# Substitutions in a minibinder against Sigma-70 region 2

The target is Sigma-70 region 2 from Lactobacillaceae.

Target sequence: MKLNGYEAQLKPILDELCLYLVRQGAKKGVAEDIVQDVFVKVLEMDLFLPPNKIKPYMYRMAKNRYIDYYRRRQKLQSILTTYLIPQSPTAHPGIIDRLDPDISRAMARLSSKERELLKLKYLDEWSINEIAVRQHKRPSSIKMQLYRARKKLRKVMAENDE

Starting binder sequence: SPLHFGALGLAGFFAFLLWFSRRAYASAKEDGNERDAANVDRAIKLLERAAKYGPTVAEARRTIIEVLEVKANVKNPFYRRFGRRMARRMRQ

A model of the two together, with the target as the first chain:
């Protein structure tokens, strides 16, 4: 099978799609992850379309995946803020109404293990049991590790407010 | 679910792996991870050699699986996750 022509045609499309996502606000690694998922999906669908038809289709899929990624990231920040900030009886504004860069900085002060646990539980929505099986630990151990990670995040966020 | 390609789909995935591997190499070099850079460079050379000789569908598939296994063992989680997921799907 002859392969050299396919790379020459494909490279500009993939580079262009990656740049498009970066211009929409995606970090380079996120953009690359989305481009790989979109391209693999196109290949699985066995679509043979001219470039002027396949490109708009790929852009639409890439845009939708980036919106989903952004919403998941906002959901994690909202959950962590809601979990860590004492609630007033007078109801907080529903979901935290803006991304808080301080949560991102506070997450960076946690260990990589603590960050991974919070992401698995709240971003990827794994159950305690699923995490326990994957990490070869008891569910009670995972519960305690999550409790400590949340407590540490709350402490770090309180320090940043000063 | 299994990942199945016709000959045209395999050619496309092969070209994609070259593009993706070159970006993974650049990332490993930027991170100072010389072991991963060397392994990814070897994978790039396997793909380039296969492309030069015009592989059969079976040869292209075996080369793709070997390249994905290299990526399944790198430290960078974006490339490792992709390598593990795709290698599993290609073997089915």
């Amino acid at each position: 099978m002859k392969l050299n022509g396919y790379e020459a045609q494909l490279k500009p499309i993939l580079d262009e799609l990656c740049l498009y996502l970066v211009r929409q606000g995606a970090k380079k690694g996120v953009a690359e992850d989305i481009v790989q998922d979109v391209f693999v999906k196109v290949l699985e669908m066995d679509l043979f379309l001219p470039p002027n038809k396949i490109k708009p289709y790929m852009y639409r899929m890439a845009k939708n995946r980036y919106i989903d990624y952004y919403r998941r990231r906002q959901k994690l920040q909202s959950i962590l803020t809601t979990y860590l900030i004492p609630q007033s009886p007078t109801a907080h504004p529903g979901i935290i109404d803006r991304l808080d860069p301080d949560i991102s900085r506070a997450m960076a002060r946690l260990s990589s293990k603590e960050r991974e646990l919070l992401k698995l539980k709240y971003l990827d929505e794994w159950s305690i049991n699923e995490i326990a099986v994957r990490q070869h630990k008891r569910p009670s151990s995972i519960k305690m590790q999550l409790y400590r990670a949340r407590k540490k995040l709350r402490k770090v966020m309180a320090e940043n407010d000063e | 679910s299994p990942l199945h390609f016709g000959a045209l789909g395999l050619a496309g995935f092969f070209a994609f792996l070259l593009w993706f591997s070159r970006r993974a190499y650049a990332s490993a070099k930027e991170d100072g991870n010389e072991r991963d850079a060397a392994n990814v460079d070897r994978a790039i050379k396997l793909l380039e050699r296969a492309a030069k000789y015009g592989p059969t569908v079976a040869e292209a598939r075996r080369t793709i699986i070997e390249v994905l296994e290299v990526k399944a063992n790198v430290k960078n989680p974006f490339y490792r996750r992709f390598g593990r997921r795709m290698a599993r799907r290609m073997r089915q």

All structures and outcomes described here are computed predictions rather than measurements.

## Trial 1: Phe5Val and Phe16Tyr

The binder's loop residue Phe5 rests against target Leu43, while Phe16, in helix 1, meets target Gln36 and Phe39. With Phe5Val and Phe16Tyr, the binder is predicted to bind less avidly than the starting sequence, which remains the working design. No reliable pose emerges, so the contacts cannot explain the loss.

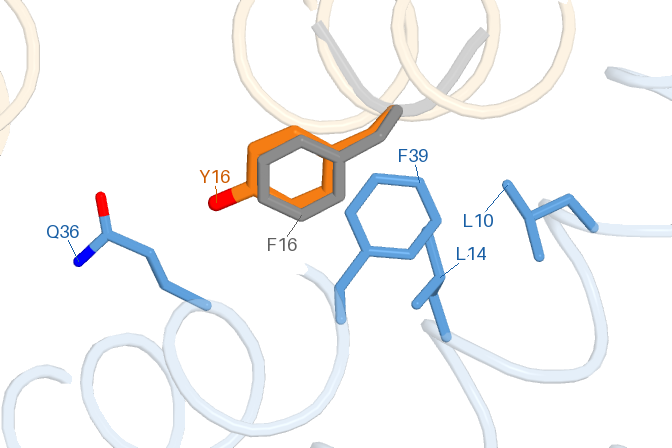
Phe16Tyr, with the old side chain in gray, the new one in orange and target Leu10, Leu14, Gln36 and Phe39 in blue. Throughout, dashed lines are the polar contacts of just the one model drawn; the description keeps to bonds found in a majority of the models.

## Trial 2: Leu8Pro

Leu8Pro replaces a helix 1 leucine that touches target Tyr6 and Phe48. Predicted binding is preserved, and the working design stays. Proline keeps the Phe48 contact, but both it and binder Ala11 lose target Tyr6, suggesting that this packing is dispensable.

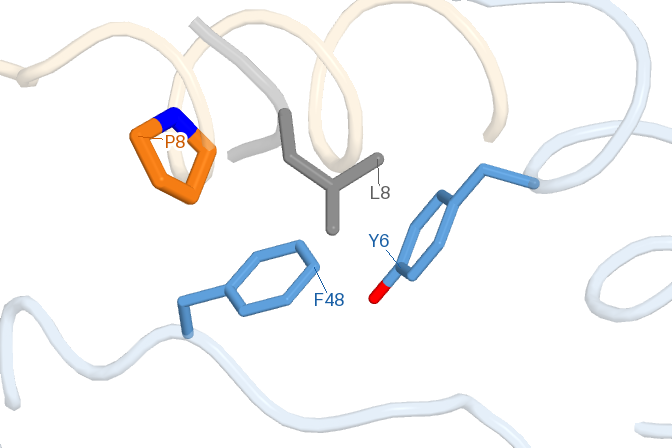
Leu8Pro beside target Tyr6 and Phe48.

## Trial 3: Leu10Tyr and Leu18Tyr

In helix 1, binder Leu10 grazes target Met1, and binder Leu18 lies against target Glu7. If Leu10Tyr and Leu18Tyr were made, binding would be expected to suffer, so neither is kept. The complex cannot be modelled confidently, and the effects of the two tyrosines cannot be separated.

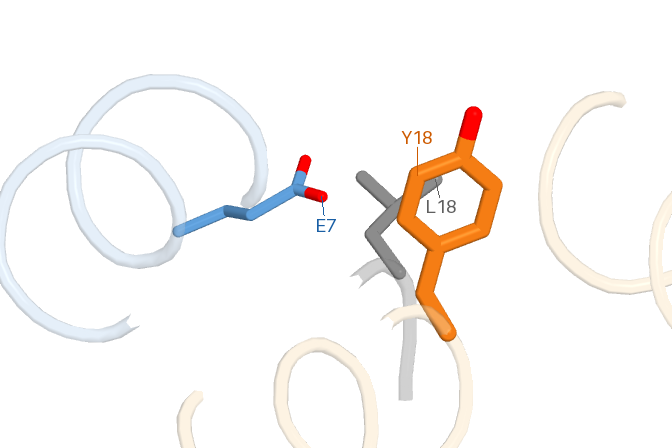
Leu18Tyr beside target Glu7.

## Trial 4: Phe78Val

Phe78Val shrinks a helix 4 side chain that sits on target Gly29 and Asp33. The variant is predicted to perform far better than the working design and replaces it.

Valine still touches Gly29. Binder Phe16, Trp19 and Phe20 gain packing on target Leu14, Cys18 and Gln36, respectively, although binder Arg85 loses its salt bridge to target Asp37. Removing the bulky ring may let helix 1 settle more closely against the target.

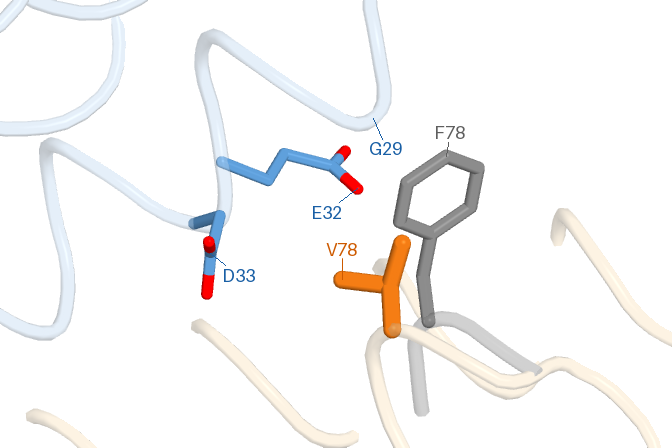
Phe78Val near target Gly29, Glu32 and Asp33.

## Trial 5: Leu8Pro

Binder Leu8 now packs only against target Tyr6. With Leu8Pro, the binder is expected to bind about as avidly as the working design, which is retained. Proline touches target Phe48 instead, while binder Ala11 loses target Tyr6 and binder Arg81 loses its salt bridge to target Asp33. Proline may be tolerated because it disturbs few backbone hydrogen bonds near the start of a helix.

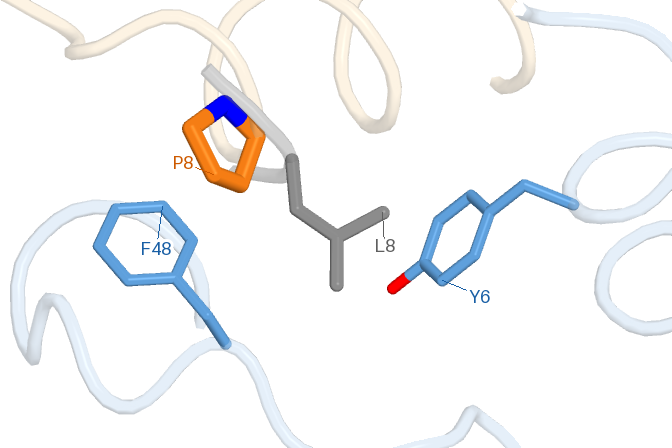
Leu8Pro with target Tyr6 and Phe48.

## Trial 6: Phe14Leu

Phe14Leu removes a helix 1 ring that leans on target Leu3. Modelled binding is diminished, and the substitution is dropped. Leucine still reaches target Leu3, but binder Pro55 no longer does, so this hydrophobic cluster may loosen. Binder Arg85 also trades a hydrogen bond to target Gln36 for a salt bridge to Asp37.

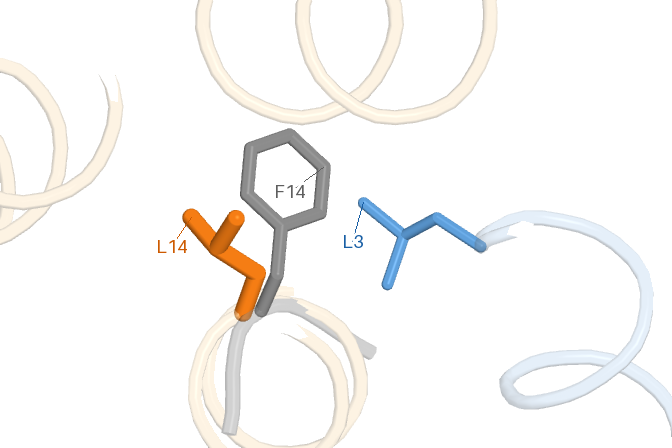
Phe14Leu beside target Leu3.

## Trial 7: Arg22Tyr and Val78Asn

Binder Arg22, in helix 1, forms a salt bridge with target Glu7, and binder Val78 covers target Gly29. If Arg22Tyr and Val78Asn were made, predicted binding would be severely compromised, so the working design stands. There is no dependable pose to inspect. Losing a charge pair and placing a polar amide at a packing site could each contribute.

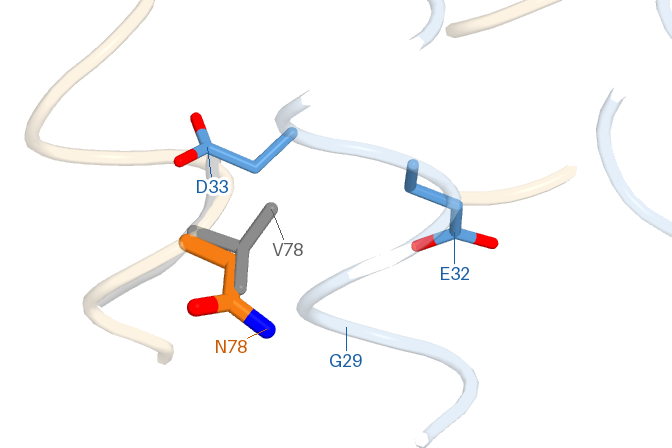
Val78Asn laid onto the working design's pose, near target Gly29, Glu32 and Asp33.

## Trial 8: Leu8Pro and Pro55Val

Binder Leu8 contacts target Tyr6. The binder's loop residue Pro55 touches target Leu3 and shares a backbone hydrogen bond with target Met1. The variant with Leu8Pro and Pro55Val is predicted to perform worse than the working design and is set aside.

Pro8 only brushes Tyr6, while Val55 keeps the hydrogen bond but loses the packing. Because Leu8Pro alone is neutral, the cost probably comes from Pro55Val or from the combination.

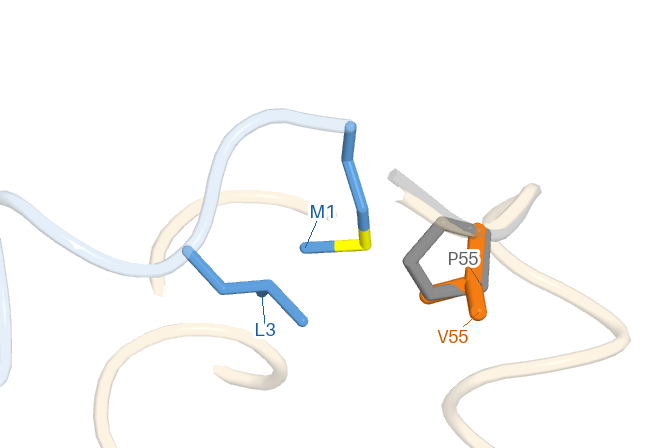
Pro55Val near target Met1 and Leu3, with the old binder laid onto the new pose.

## Trial 9: Met86Trp

Met86Trp enlarges a helix 4 residue that contacts target Val40. This binder is expected to bind about as avidly as the working design, so methionine stays. Tryptophan keeps Val40 and hydrogen-bonds to target Gln36, and binder Phe13 also reaches Val40. Losses may offset these gains: binder Phe20 and Arg85 release Gln36, and binder Arg89 loses its salt bridge to target Glu44.

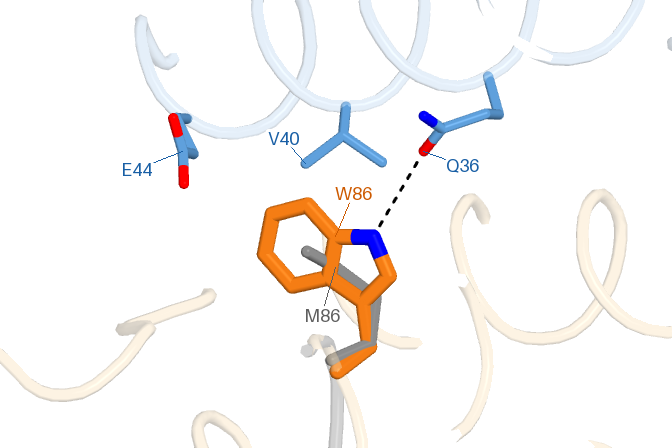
Met86Trp among target Gln36, Val40 and Glu44.

## Trial 10: Phe5Leu

Phe5Leu changes the loop residue resting on target Leu43. Predicted binding is enhanced, and the variant becomes the working design. Leucine keeps that contact, while binder Arg23 gains packing on target Cys18, binder Phe82 reaches target Val40, and binder Arg85 pairs again with target Asp37. The smaller hydrophobe may allow a better fit across the interface.

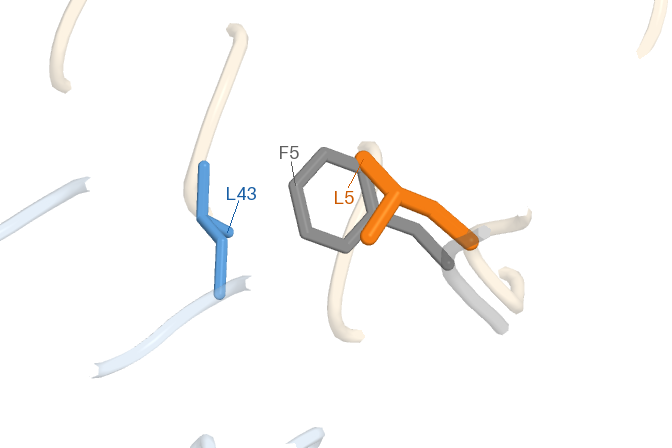
Phe5Leu beside target Leu43, with the old binder laid onto the new pose.

## Trial 11: Phe14Leu

Binder Phe14 still leans on target Leu3. If Phe14Leu were made now, predicted binding would be essentially untouched, and phenylalanine is retained. Leucine keeps the contact, and binder Pro55 lets go of target Met1 and Leu3. New packing of binder Ala11 on Met1 may compensate. Comparison with trial 6 shows that a substitution's effect can depend on the rest of the sequence.

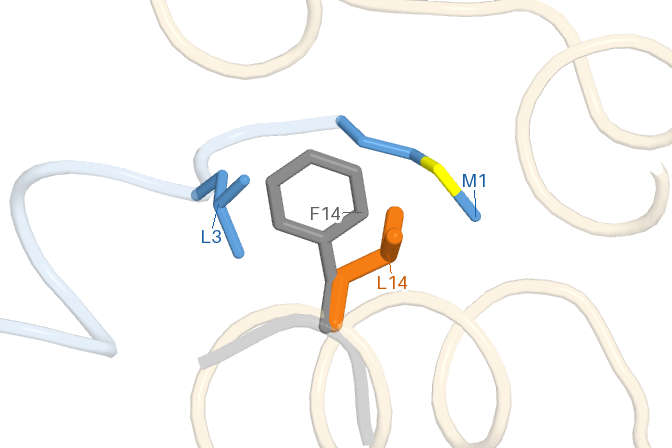
Phe14Leu near target Met1 and Leu3.

## Trial 12: Ala60Met

Ala60Met lengthens a helix 3 residue that just reaches target Met1. The variant is predicted to perform on par with the working design and is not adopted. Methionine only skims target Leu3, probably burying too little surface to matter. Binder Leu8 gains contact with Met1, while binder Pro55 loses its hydrogen bond there.

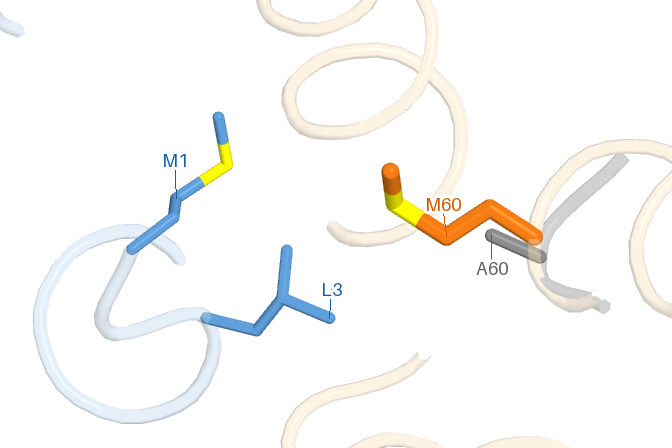
Ala60Met near target Met1 and Leu3.

## Trial 13: Phe82Ser

Binder Phe82, in helix 4, lies across target Gln36 and Val40. With Phe82Ser, the binder is expected to bind far less avidly than the working design, which stays. Serine hydrogen-bonds to Gln36 but gives up the packing, and binder Pro55 detaches from target Met1 and Leu3. A small hydroxyl group apparently cannot replace the lost hydrophobic surface.

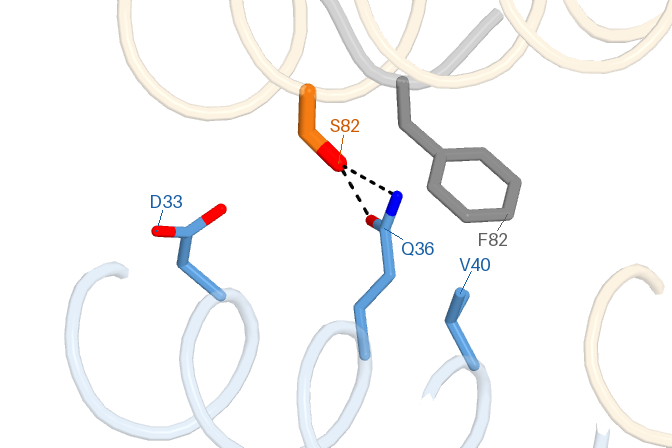
Phe82Ser with target Asp33, Gln36 and Val40.

## Trial 14: Arg23Leu

Arg23Leu replaces a helix 1 arginine that forms salt bridges with target Asp15 and Glu32 and lies against Cys18 and Glu32. Computed binding is diminished, so arginine remains. Leucine keeps only the Glu32 packing, suggesting that this acidic patch prefers a long, positively charged partner.

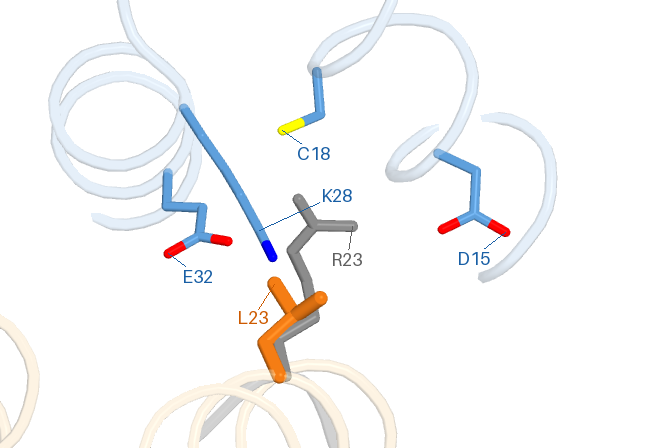
Arg23Leu among target Asp15, Cys18, Lys28 and Glu32.

## Trial 15: Phe14Arg

Phe14Arg puts a charge where the binder's ring meets target Leu3. If it were made, binding would be expected to fall sharply, so it is not kept. Arginine finds no stable target contact and the pose shifts, separating binder Ala51 from target Leu3 and binder Pro55 from target Met1. This nonpolar patch probably accommodates a charge poorly.

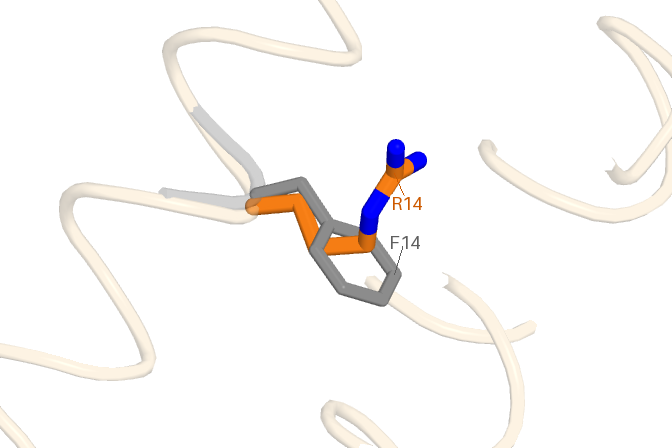
Phe14Arg, with the old binder laid onto the new pose and no target residue close enough to draw.

## Trial 16: Leu8Thr and Phe82Leu

Binder Leu8 touches target Tyr6, and binder Phe82 covers target Gln36 and Val40. The variant with Leu8Thr and Phe82Leu is predicted to perform better than the working design, and both substitutions are carried forward.

Threonine keeps the Tyr6 contact. Binder Leu82 and Val78 form backbone hydrogen bonds to Gln36, binder Tyr79 packs against target Glu32, and binder Arg81 gains a salt bridge to target Asp37. Helix 4 may sit more snugly, but neither substitution can be credited alone.

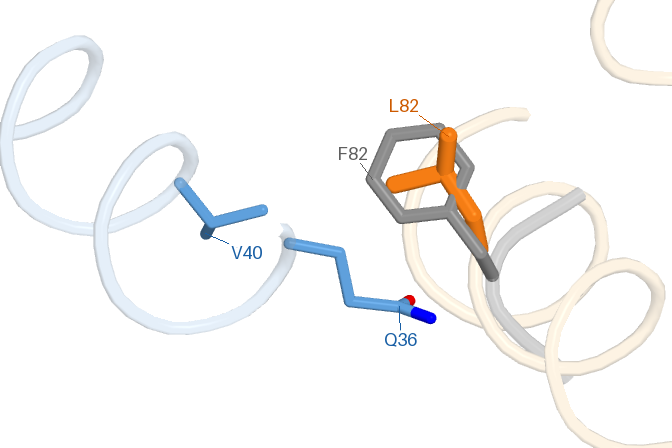
Phe82Leu beside target Gln36 and Val40.

## Trial 17: Ala51Lys

Binder Ala51, in helix 2, touches target Leu3. With Ala51Lys, the binder is expected to bind about as avidly as the working design, so alanine stays. Lysine keeps that contact, reaches target Asn4 and forms a salt bridge with target Glu7. The cost of ordering and desolvating a lysine may cancel the gain.

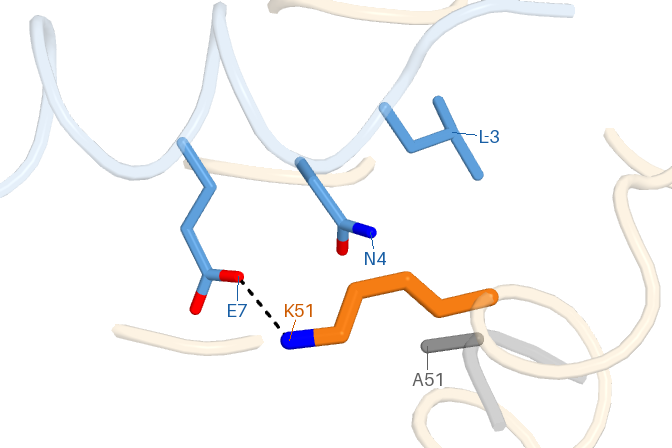
Ala51Lys near target Leu3, Asn4 and Glu7.

## The design with Phe5Leu, Leu8Thr, Phe78Val and Phe82Leu

The best design overall carries these four substitutions. Its interface is modelled with confidence, and it is predicted to bind far better than the starting binder.

Final sequence: SPLHLGATGLAGFFAFLLWFSRRAYASAKEDGNERDAANVDRAIKLLERAAKYGPTVAEARRTIIEVLEVKANVKNPVYRRLGRRMARRMRQ

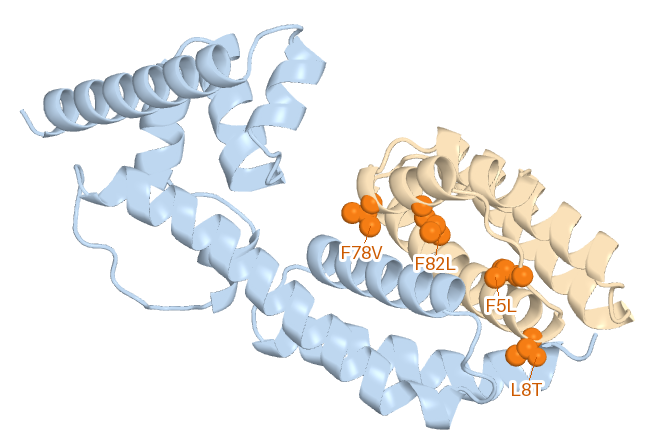
The final complex, with the target in pale blue, the binder in pale orange and the substituted side chains as orange spheres.

## What this target wants from a binder

The predictions favor hydrophobic packing flanked by positive charges. In binder helix 1, Phe16 and Trp19 cover the target surface around Leu14, Cys18, Val35 and Phe39, though neither is varied alone. Binder position 14 suits a hydrophobe, most dependably phenylalanine, which joins Ala51 and Pro55 around target Leu3.

Binder Arg22 and Arg23 pair with target Glu7, Asp15 and Glu32, while binder Arg81, Arg85 and Arg89 meet target Asp33, Asp37 and Glu44. Of these arginines, only Arg23 is tested by itself.

Moderately sized aliphatic side chains are favored over phenylalanine at binder positions 78 (valine) and 5 (leucine), and at 82 (leucine) when accompanied by Thr8. The predictions argue against arginine at 14, serine at 82 and loss of the charge at 23, and they show no benefit from the larger side chains tried at 51, 60 and 86.